An exposed phenylalanine on a strand of glucose-inhibited division protein B is the landmark of this site, with a tryptophan, an isoleucine and several charged side chains nearby. A 94-residue minibinder lays its second and third helices across them. Every structure and binding effect here is computed, and nothing has been measured.

Target sequence: MPARNLLVAIVTTLALAACGTDRTTAEDVSLAELAARPQAYDDRTVRTRGIVRGFDDPRHYWLEDPQINRVGLEPMNVIAPHLDREVTIVGRFSFSRDRGRRIRIDGIEAYDAAR

Starting binder: MSELARKLREEMKKAIYRLIKEFKEARPPLEVLAKKFFRAVRKVVYSILEKNASKLTVEEIDDLQDEMNEVAVSLLEELLEELEEEEEEEEEEA

Structure prediction before any mutation:
């Protein structure tokens, strides 16, 4: 519960910096950036690009870039049809030491469709 | 970690050590070296996982990939330092 005091301080500062980062707007961010500073994006809606990889048995899917920065993808029934394709994922990013980096998908955009 | 996962760990490490040696000998341009090396590592690790995935847990798949990425980064950093040292020696002799 002590982390709530830090959240209140952030809200106060945000009120003074009206043109800053907006938590309700999807942020364009690379997988490399999500891997480097995952806590900065925790519980934020992100827009990121990569190739869908994974296996159906055991069922486990992720998005990766050429440097093998990975983020887990949920729900898997939504992402499985895109296996081995490059996509743009919009969704809620979360990070914890136990579960790692994950995105709960809000939308999947093909390159030509997402433009 | 299961016995299979331990065997695959060693197989993957051996493959990555072979790759870095091949890259050291081939000497691709520095500006693409890292990209090409990680692509080769990715291909080998994913190929091994693909052949064995149904016998591994999700945690084992993640742990193997994380460890091999760490191995790859470490070996690449060593290679880049070695190549930078060679460049300095050549400048001093010239």
């Amino acid at each position: 519960m002590p982390a709530r005091n830090l959240l209140v301080a952030i809200v106060t500062t945000l009120a003074l910096a009206a043109c800053g980062t907006d938590r309700t707007t999807a942020e364009d961010v690379s997988l490399a950036e999500l891997a480097a500073r995952p806590q900065a994006y925790d519980d934020r809606t992100v827009r990121t690009r990569g190739i869908v990889r994974g296996f159906d048995d055991p069922r486990h899917y992720w998005l990766e870039d050429p440097q093998i920065n990975r983020v887990g993808l949920e729900p898997m029934n939504v992402i499985a049809p895109h296996l081995d394709r490059e996509v743009t994922i919009v969704g809620r990013f979360s990070f914890s030491r136990d579960r790692g980096r994950r995105i709960r998908i809000d939308g999947i955009e093909a390159y030509d469709a997402a433009r | 970690m299961s016995e299979l996962a331990r065997k695959l760990r060693e197989e993957m490490k051996k493959a990555i050590y072979r790759l870095i040696k091949e890259f050291k000998e081939a000497r691709p341009p520095l500006e693409v070296l890292a990209k090409k090396f990680f692509r080769a590592v990715r291909k080998v690790v994913y190929s091994i996982l693909e052949k064995n995935a149904s016998k591994l847990t999700v945690e084992e798949i993640d742990d193997l990939q994380d460890e091999m990425n760490e191995v790859a980064v470490s070996l690449l950093e060593e290679l880049l330092e070695e190549l930078e040292e060679e460049e300095e020696e050549e400048e001093e002799e010239a």

Each mutant is made from, and compared with, the best design so far, which I call the template.

## Mutant 1: positions 65 and 69

Tryptophan in place of Gln65 and threonine in place of Asn69 give a much poorer predicted binder. Both sit on helix 3, where Gln65 rests against target Trp62 and Arg70, and the binder's Asn69 only grazes target Gln67 and Ile68. The mutant has no reliable binding position. An indole may be too bulky at 65, though the two changes cannot be separated.

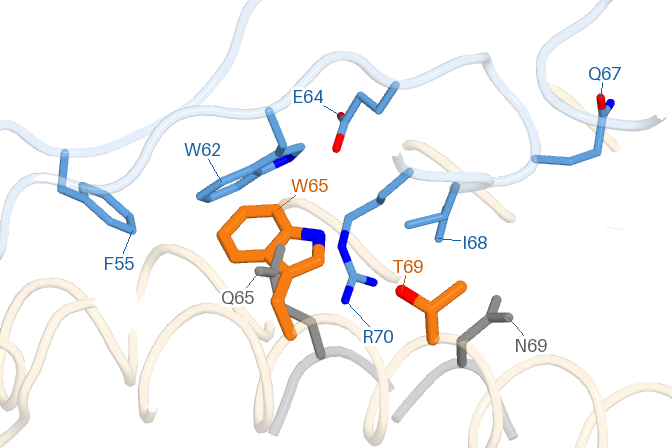
Tryptophan at 65 and threonine at 69 (orange, old side chains gray) are overlaid on the template's pose near target Trp62, Ile68 and Arg70 (blue). Each close-up shows one of several predicted models, with close polar atoms joined by dashes; the description keeps to bonds found in a majority of the models.

## Mutant 2: positions 42 and 62

With lysine in place of Arg42 and glutamate in place of Asp62, computed binding goes down sharply. Arg42 on helix 2 forms a salt bridge with target Glu64, and Asp62 on helix 3 hydrogen-bonds to target His60. Both charges survive, yet no convincing complex emerges, which suggests that side-chain length or shape matters in at least one place.

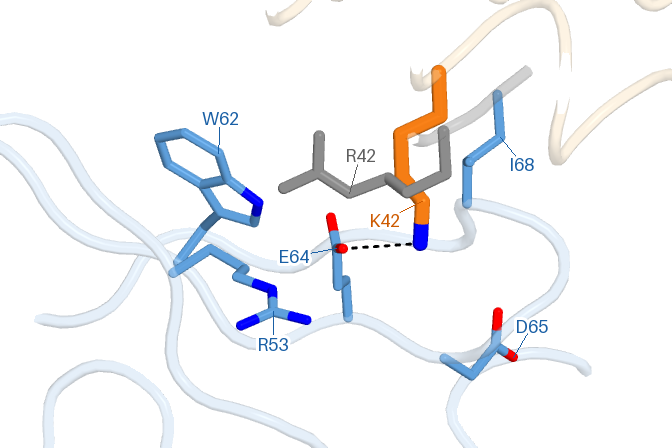
Lysine at 42 is shown with target Arg53, Glu64 and Ile68.

## Mutant 3: positions 42, 56 and 61

Histidine in place of Arg42, valine in place of Leu56 and asparagine in place of Ile61 are predicted to weaken binding greatly. Loop residue Leu56 hardly reaches target Pro58, but Ile61 on helix 3 nestles against target Phe55, Pro58 and Trp62. The mutant's placement is uncertain. Plausibly, a polar amide suits that hydrophobic patch poorly, and a short, mostly neutral histidine cannot keep the salt bridge.

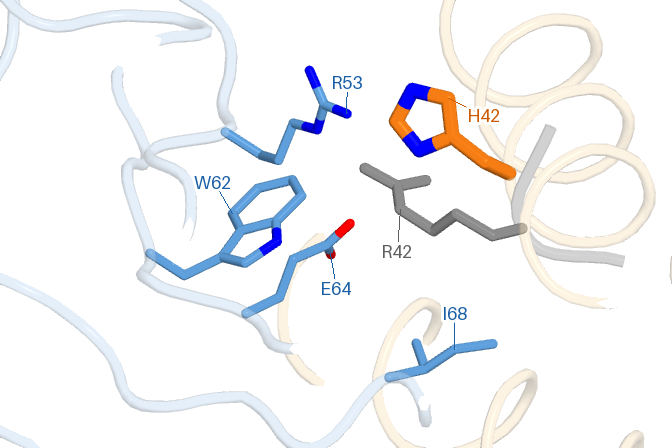
Histidine at 42 is overlaid on the template's pose beside target Arg53, Glu64 and Ile68.

## Mutant 4: positions 57, 65 and 69

Arginine in place of Thr57, glutamate in place of Gln65 and threonine in place of Asn69 are predicted to be strongly deleterious. Thr57, in a loop, only brushes target Pro58. Glutamate might seem a natural partner for target Arg70, but no dependable complex results. Burying a charge against target Trp62 could be costly, as could the threonine shared with mutant 1.

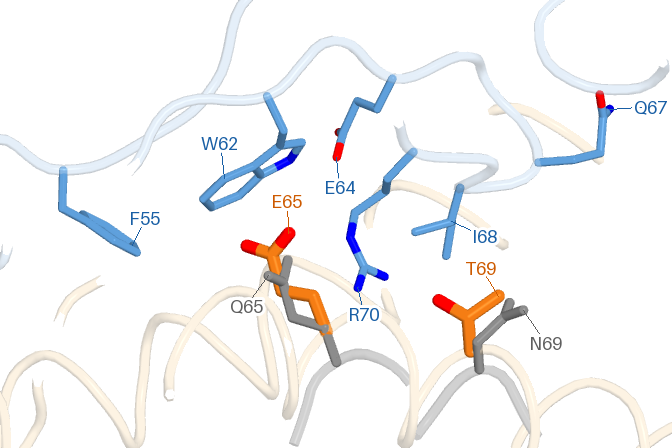
Glutamate at 65 and threonine at 69 are placed on the template's pose near target Trp62, Ile68 and Arg70.

## Mutant 5: positions 50, 53 and 62

This one has leucine in place of Glu50, tyrosine in place of Ala53 and glutamate in place of Asp62, and it is a far poorer predicted binder. Glu50 and Ala53, on helix 2, both lie against target Phe55. Extra hydrophobic surface could suit that ring, but the mutant finds no clear fit. Tyrosine may crowd the spot, and glutamate at 62 is again a suspect.

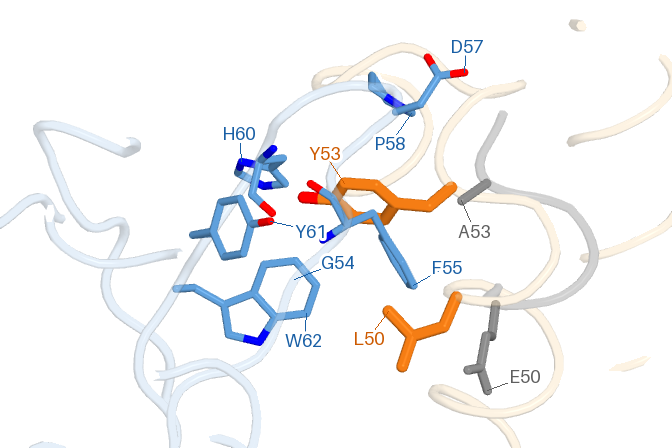
Tyrosine at 53 and leucine at 50 are superimposed on the template's pose by target Phe55, Asp57 and Pro58.

## Mutant 6: positions 53 and 59

With threonine in place of Ala53 and lysine in place of Glu59, computed binding goes up. Thr53 keeps the contact with target Phe55 and adds a hydrogen bond to the backbone of target Asp57, as befits a small side chain with both a methyl and a hydroxyl. On helix 3, Glu59 has no lasting partner, whereas Lys59 lightly touches target Arg97 and Asp98.

Either change could be responsible. Elsewhere, Arg42 loses its packing against target Glu64 while keeping the salt bridge, and hydrogen bonds disappear between Tyr46 and the target's Gly54 backbone and between Asp62 and target His60. This mutant becomes the template.

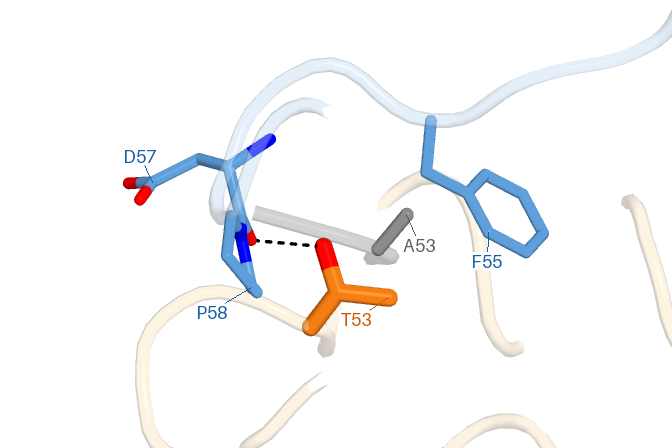
Threonine at 53 appears with target Phe55, Asp57 and Pro58, with the old binder laid onto the new pose.

## Mutant 7: positions 41, 46 and 62

Methionine in place of Val41, arginine in place of Tyr46 and asparagine in place of Asp62 make a much poorer predicted binder. On helix 2, Val41 touches target Ile68, and Tyr46 covers target Phe55 and Trp62. The backbone of Asp62 now hydrogen-bonds to target Arg70. The mutant's contacts are unclear, but losing an aromatic ring and gaining positive charge beside the target's arginines are both plausible costs.

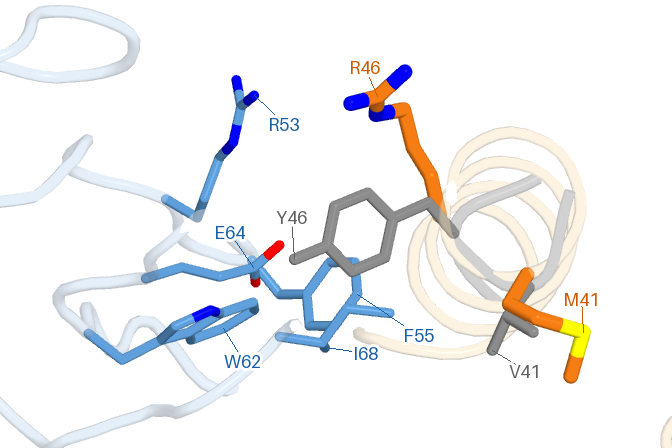
Arginine at 46 and methionine at 41 are overlaid on the template's pose near target Phe55, Trp62 and Ile68.

## Mutant 8: positions 30, 38 and 65

Valine in place of Leu30, leucine in place of Phe38 and asparagine in place of Gln65 are predicted to weaken binding severely. Loop residue Leu30 meets target Leu6, and Phe38 on helix 2 spans target Val11, Gln67 and Ile68. All three replacements are smaller, so lost packing could explain why the binder no longer settles on the site.

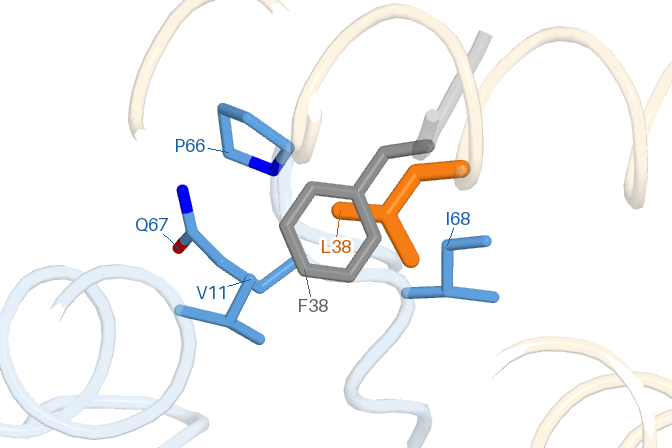
Leucine at 38 is set on the template's pose beside target Val11, Gln67 and Ile68.

## Mutant 9: positions 38, 50 and 58

Given tyrosine in place of Phe38, tyrosine in place of Glu50 and alanine in place of Val58, computed binding drops steeply. Glu50 only skims target Phe55 in this template, while Val58 on helix 3 leans on target Pro58 and His60. No trustworthy complex is available to inspect. Alanine may leave a gap, or the new hydroxyl at 38 may fit badly.

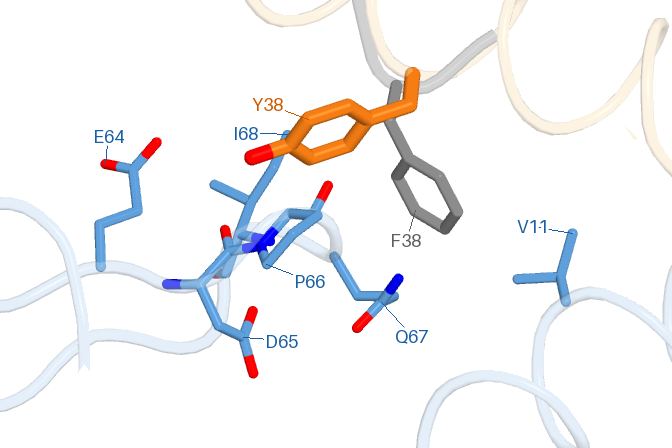
Tyrosine at 38 is overlaid on the template's pose with target Val11, Pro66, Gln67 and Ile68.

## Mutant 10: positions 34, 65 and 80

Leucine in place of Ala34, tyrosine in place of Gln65 and aspartate in place of Leu80 are predicted to be highly deleterious. Tyr65 keeps target Arg70 but trades target Trp62 for Ile68. Position 34 on helix 2 loses its faint touch on target Leu7 and Ile10, and position 80 on helix 3 lets go of target Arg4 and Leu7.

Although Tyr46 gains contact with target Glu64, Phe38 leaves target Ile68, Ile61 leaves target Phe55, and Asp62 loses its backbone hydrogen bond to target Arg70. The changes appear to disturb packing well beyond their own positions.

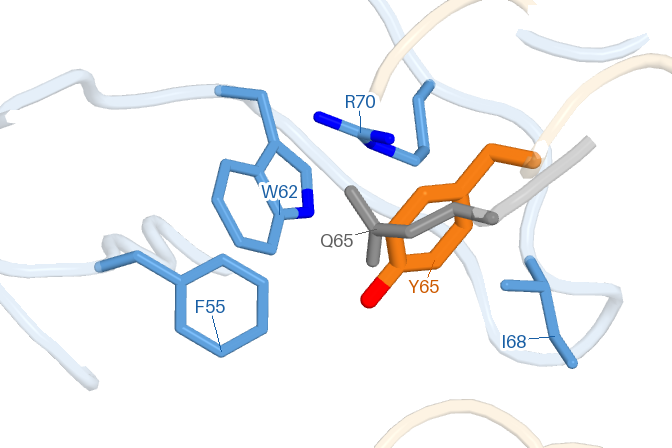
Tyrosine at 65 is shown among target Phe55, Trp62, Ile68 and Arg70.

## Mutant 11: positions 31 and 69

Serine in place of Glu31 and glutamine in place of Asn69 yield a far poorer predicted binder. Glu31 lies in a loop with no regular target partner, and the binder's Asn69 rests on target Ile68. The mutant cannot be placed with confidence, and these contacts do not explain why.

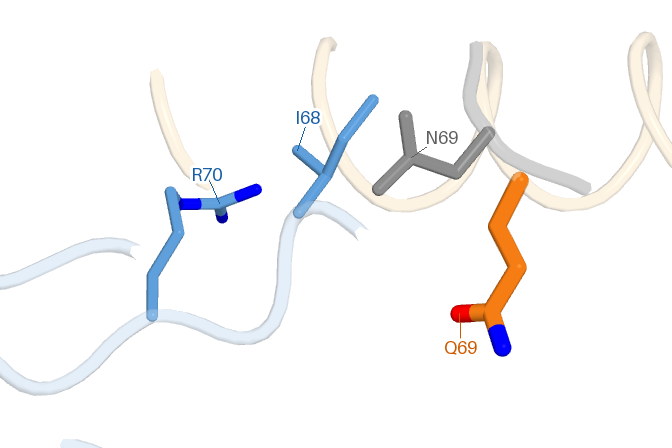
Glutamine at 69 is superimposed on the template's pose next to target Ile68 and Arg70.

## Mutant 12: positions 30, 33 and 38

With isoleucine in place of Leu30, phenylalanine in place of Leu33 and leucine in place of Phe38, computed binding falls a long way. Leu30 and Leu33 touch target Leu6 and Leu7, respectively. Everything stays hydrophobic, yet no clear binding mode remains, so shape probably matters. Leucine at 38 recurs from mutant 8, though never on its own.

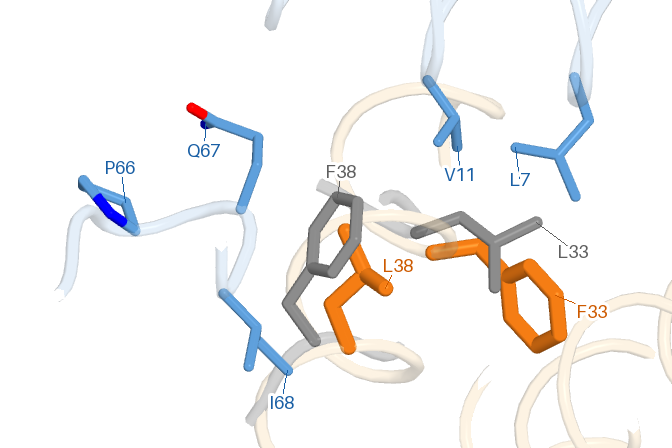
Leucine at 38 and phenylalanine at 33 are placed on the template's pose near target Leu7, Val11 and Ile68.

## Mutant 13: positions 50, 62 and 77

Lysine in place of Glu50, arginine in place of Asp62 and alanine in place of Glu77 are predicted to weaken binding drastically. Glu77 on helix 3 lies against target Arg4 and Val8, and Asp62 adjoins target Arg70. Removing three acids and adding two bases may cause repulsion from this arginine-rich surface, although the mutant's own contacts are uncertain.

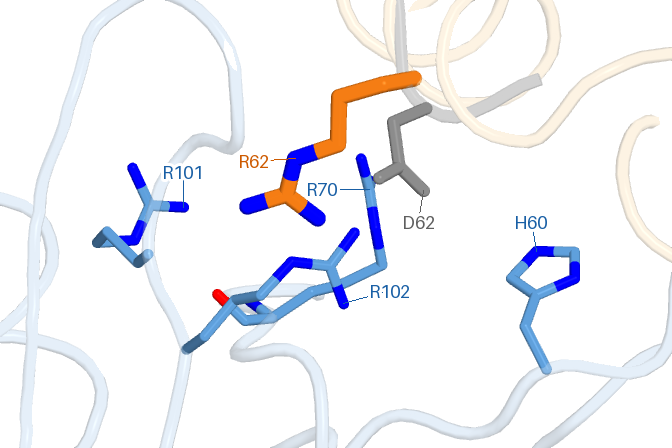
Arginine at 62 is overlaid on the template's pose with target His60, Arg70, Arg101 and Arg102.

## Mutant 14: positions 44 and 67

Alanine in place of Val44 and aspartate in place of Glu67 are predicted to be very deleterious. Neither original residue consistently touches the target, so contacts cannot account for the loss of a well-defined complex. An indirect effect on the packing or stability of helices 2 and 3 is possible.

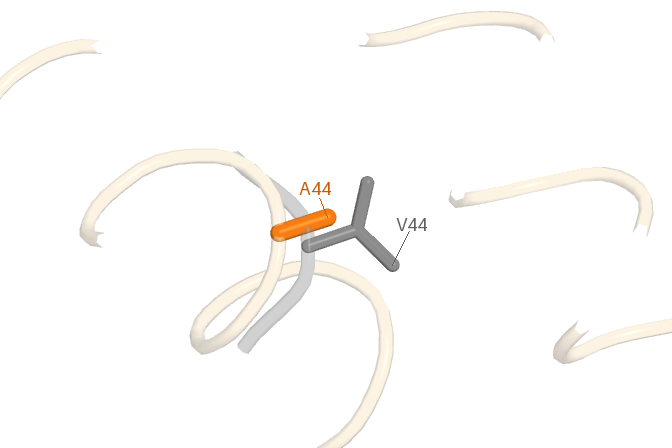
Alanine at 44 is shown on the template's pose, with no target residue near enough to draw.

## Mutant 15: positions 30 and 42

Phenylalanine in place of Leu30 and lysine in place of Arg42 send computed binding far down. In the template, Arg42 pairs with target Glu64, hydrogen-bonds to the backbone of target Pro66 and lies along target Ile68. Lysine may be unable to do all that, and as in mutant 2 the binder has no secure position. The larger ring near target Leu6 could also contribute.

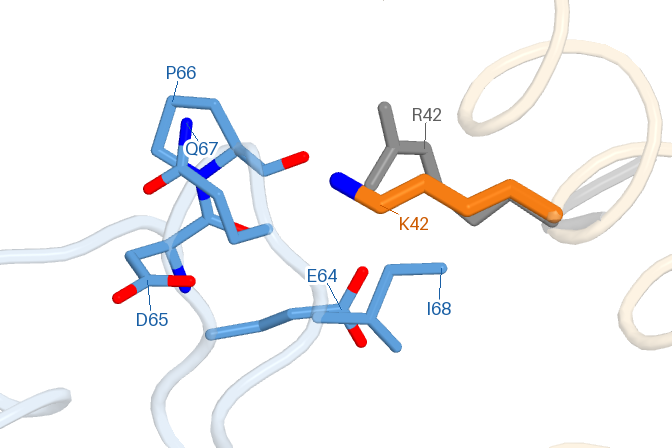
Lysine at 42 is set on the template's pose beside target Glu64, Pro66 and Ile68.

## Mutant 16: positions 30, 49 and 62

Aspartate in place of Leu30, phenylalanine in place of Leu49 and glutamine in place of Asp62 produce a much poorer predicted binder. Leu49 on helix 2 presses against target Phe55, where a ring may not fit. A charge beside target Leu6 and the loss of an acid near target Arg70 are other candidates, with no credible complex to decide among them.

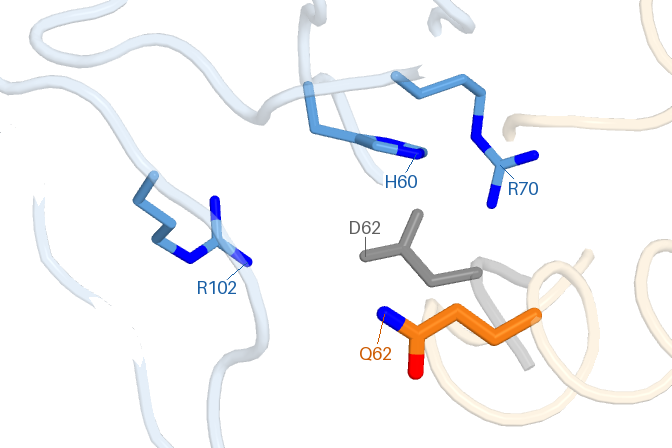
Glutamine at 62 is overlaid on the template's pose near target His60, Arg70 and Arg102.

## Mutant 17: positions 21, 69 and 71

Arginine in place of Lys21, glutamine in place of Asn69 and leucine in place of Val71 are predicted to strengthen binding greatly. Gln69 still rests on target Ile68 and adds hydrogen bonds to the backbone of target Gln67 and to the target's own Asn69. Its extra methylene presumably brings the amide within reach.

Positions 21 (helix 1) and 71 (helix 3) have no lasting target contact before or after. Still, the same glutamine appears in mutant 11 with the opposite result, so the accompanying changes seem to matter and it cannot take sole credit. All three changes enter the template.

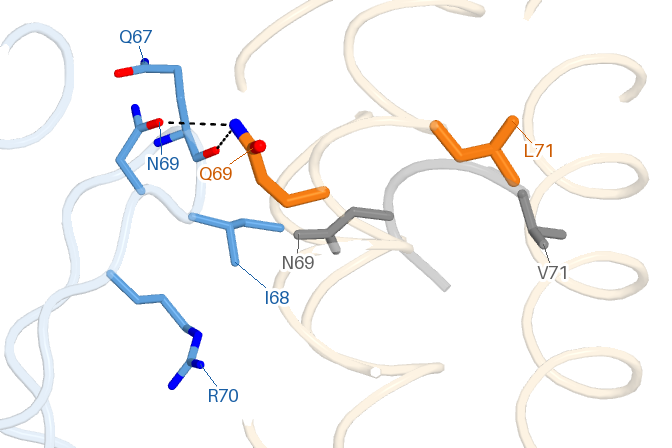
Glutamine at 69 and leucine at 71 are shown with target Gln67, Ile68, Asn69 and Arg70.

## Mutant 18: positions 54 and 62

With threonine in place of Ser54 and leucine in place of Asp62, the design is a far poorer predicted binder. Ser54 on helix 2 shares a backbone-to-backbone hydrogen bond with target Asp57, and Asp62 now holds target Arg70 through both its backbone and a salt bridge. The mutant has no reliable fit. Leucine cannot form that bridge, and a branched threonine may distort the backbone at 54.

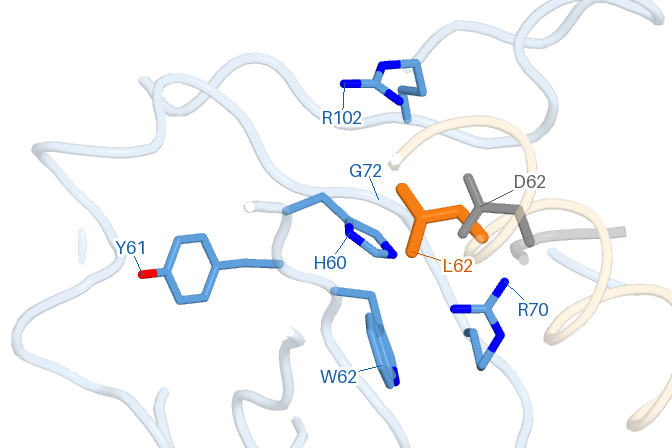
Leucine at 62 is placed on the template's pose among target His60, Trp62 and Arg70.

## What the predictions favor

The best design is mutant 17, a far better predicted binder than the start. It carries Thr53 and Lys59 from mutant 6, plus Arg21, Gln69 and Leu71.

Final sequence: MSELARKLREEMKKAIYRLIREFKEARPPLEVLAKKFFRAVRKVVYSILEKNTSKLTVKEIDDLQDEMQELAVSLLEELLEELEEEEEEEEEEA

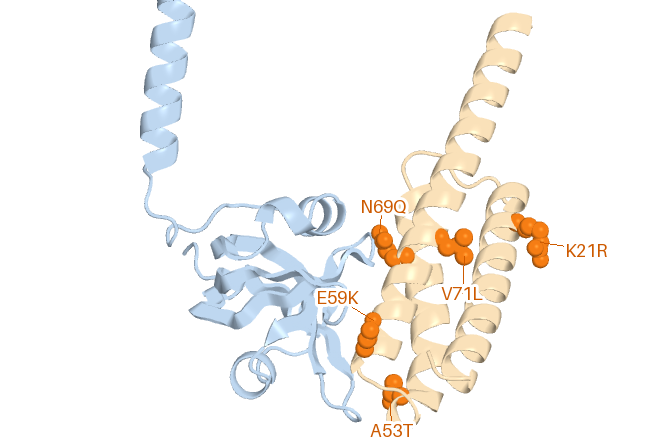
The whole final complex has the target in pale blue, the binder in pale orange and the side chains that differ from the start as orange spheres.

The predictions favor close hydrophobic cover of two patches. Binder Tyr46, Leu49, Thr53 and Ile61 surround target Phe55, with Val58 and Ile61 on neighboring Pro58 and His60. Binder Phe38, Val41, Arg42 and Gln69 enclose target Ile68, while a medium-sized neutral amide, Gln65, lies over target Trp62 and Arg70.

Around that packing they favor polar groups of matching charge and reach: arginine at 42 for target Glu64, and aspartates at 62 and 66 for target Arg70, with Asp66 also reaching target Arg101. Small residues at 53 and 54 hydrogen-bond to the target's Asp57 backbone, Lys59 to its Arg97 backbone, and Gln69, in this sequence context, to its Gln67 backbone and Asn69.

Because every mutant combines changes, the cautions are inferences. The predictions disfavor replacing Phe38, Arg42, Asp62 or Gln65, even with close relatives, as well as crowding target Phe55 or removing acids that face the target's arginines.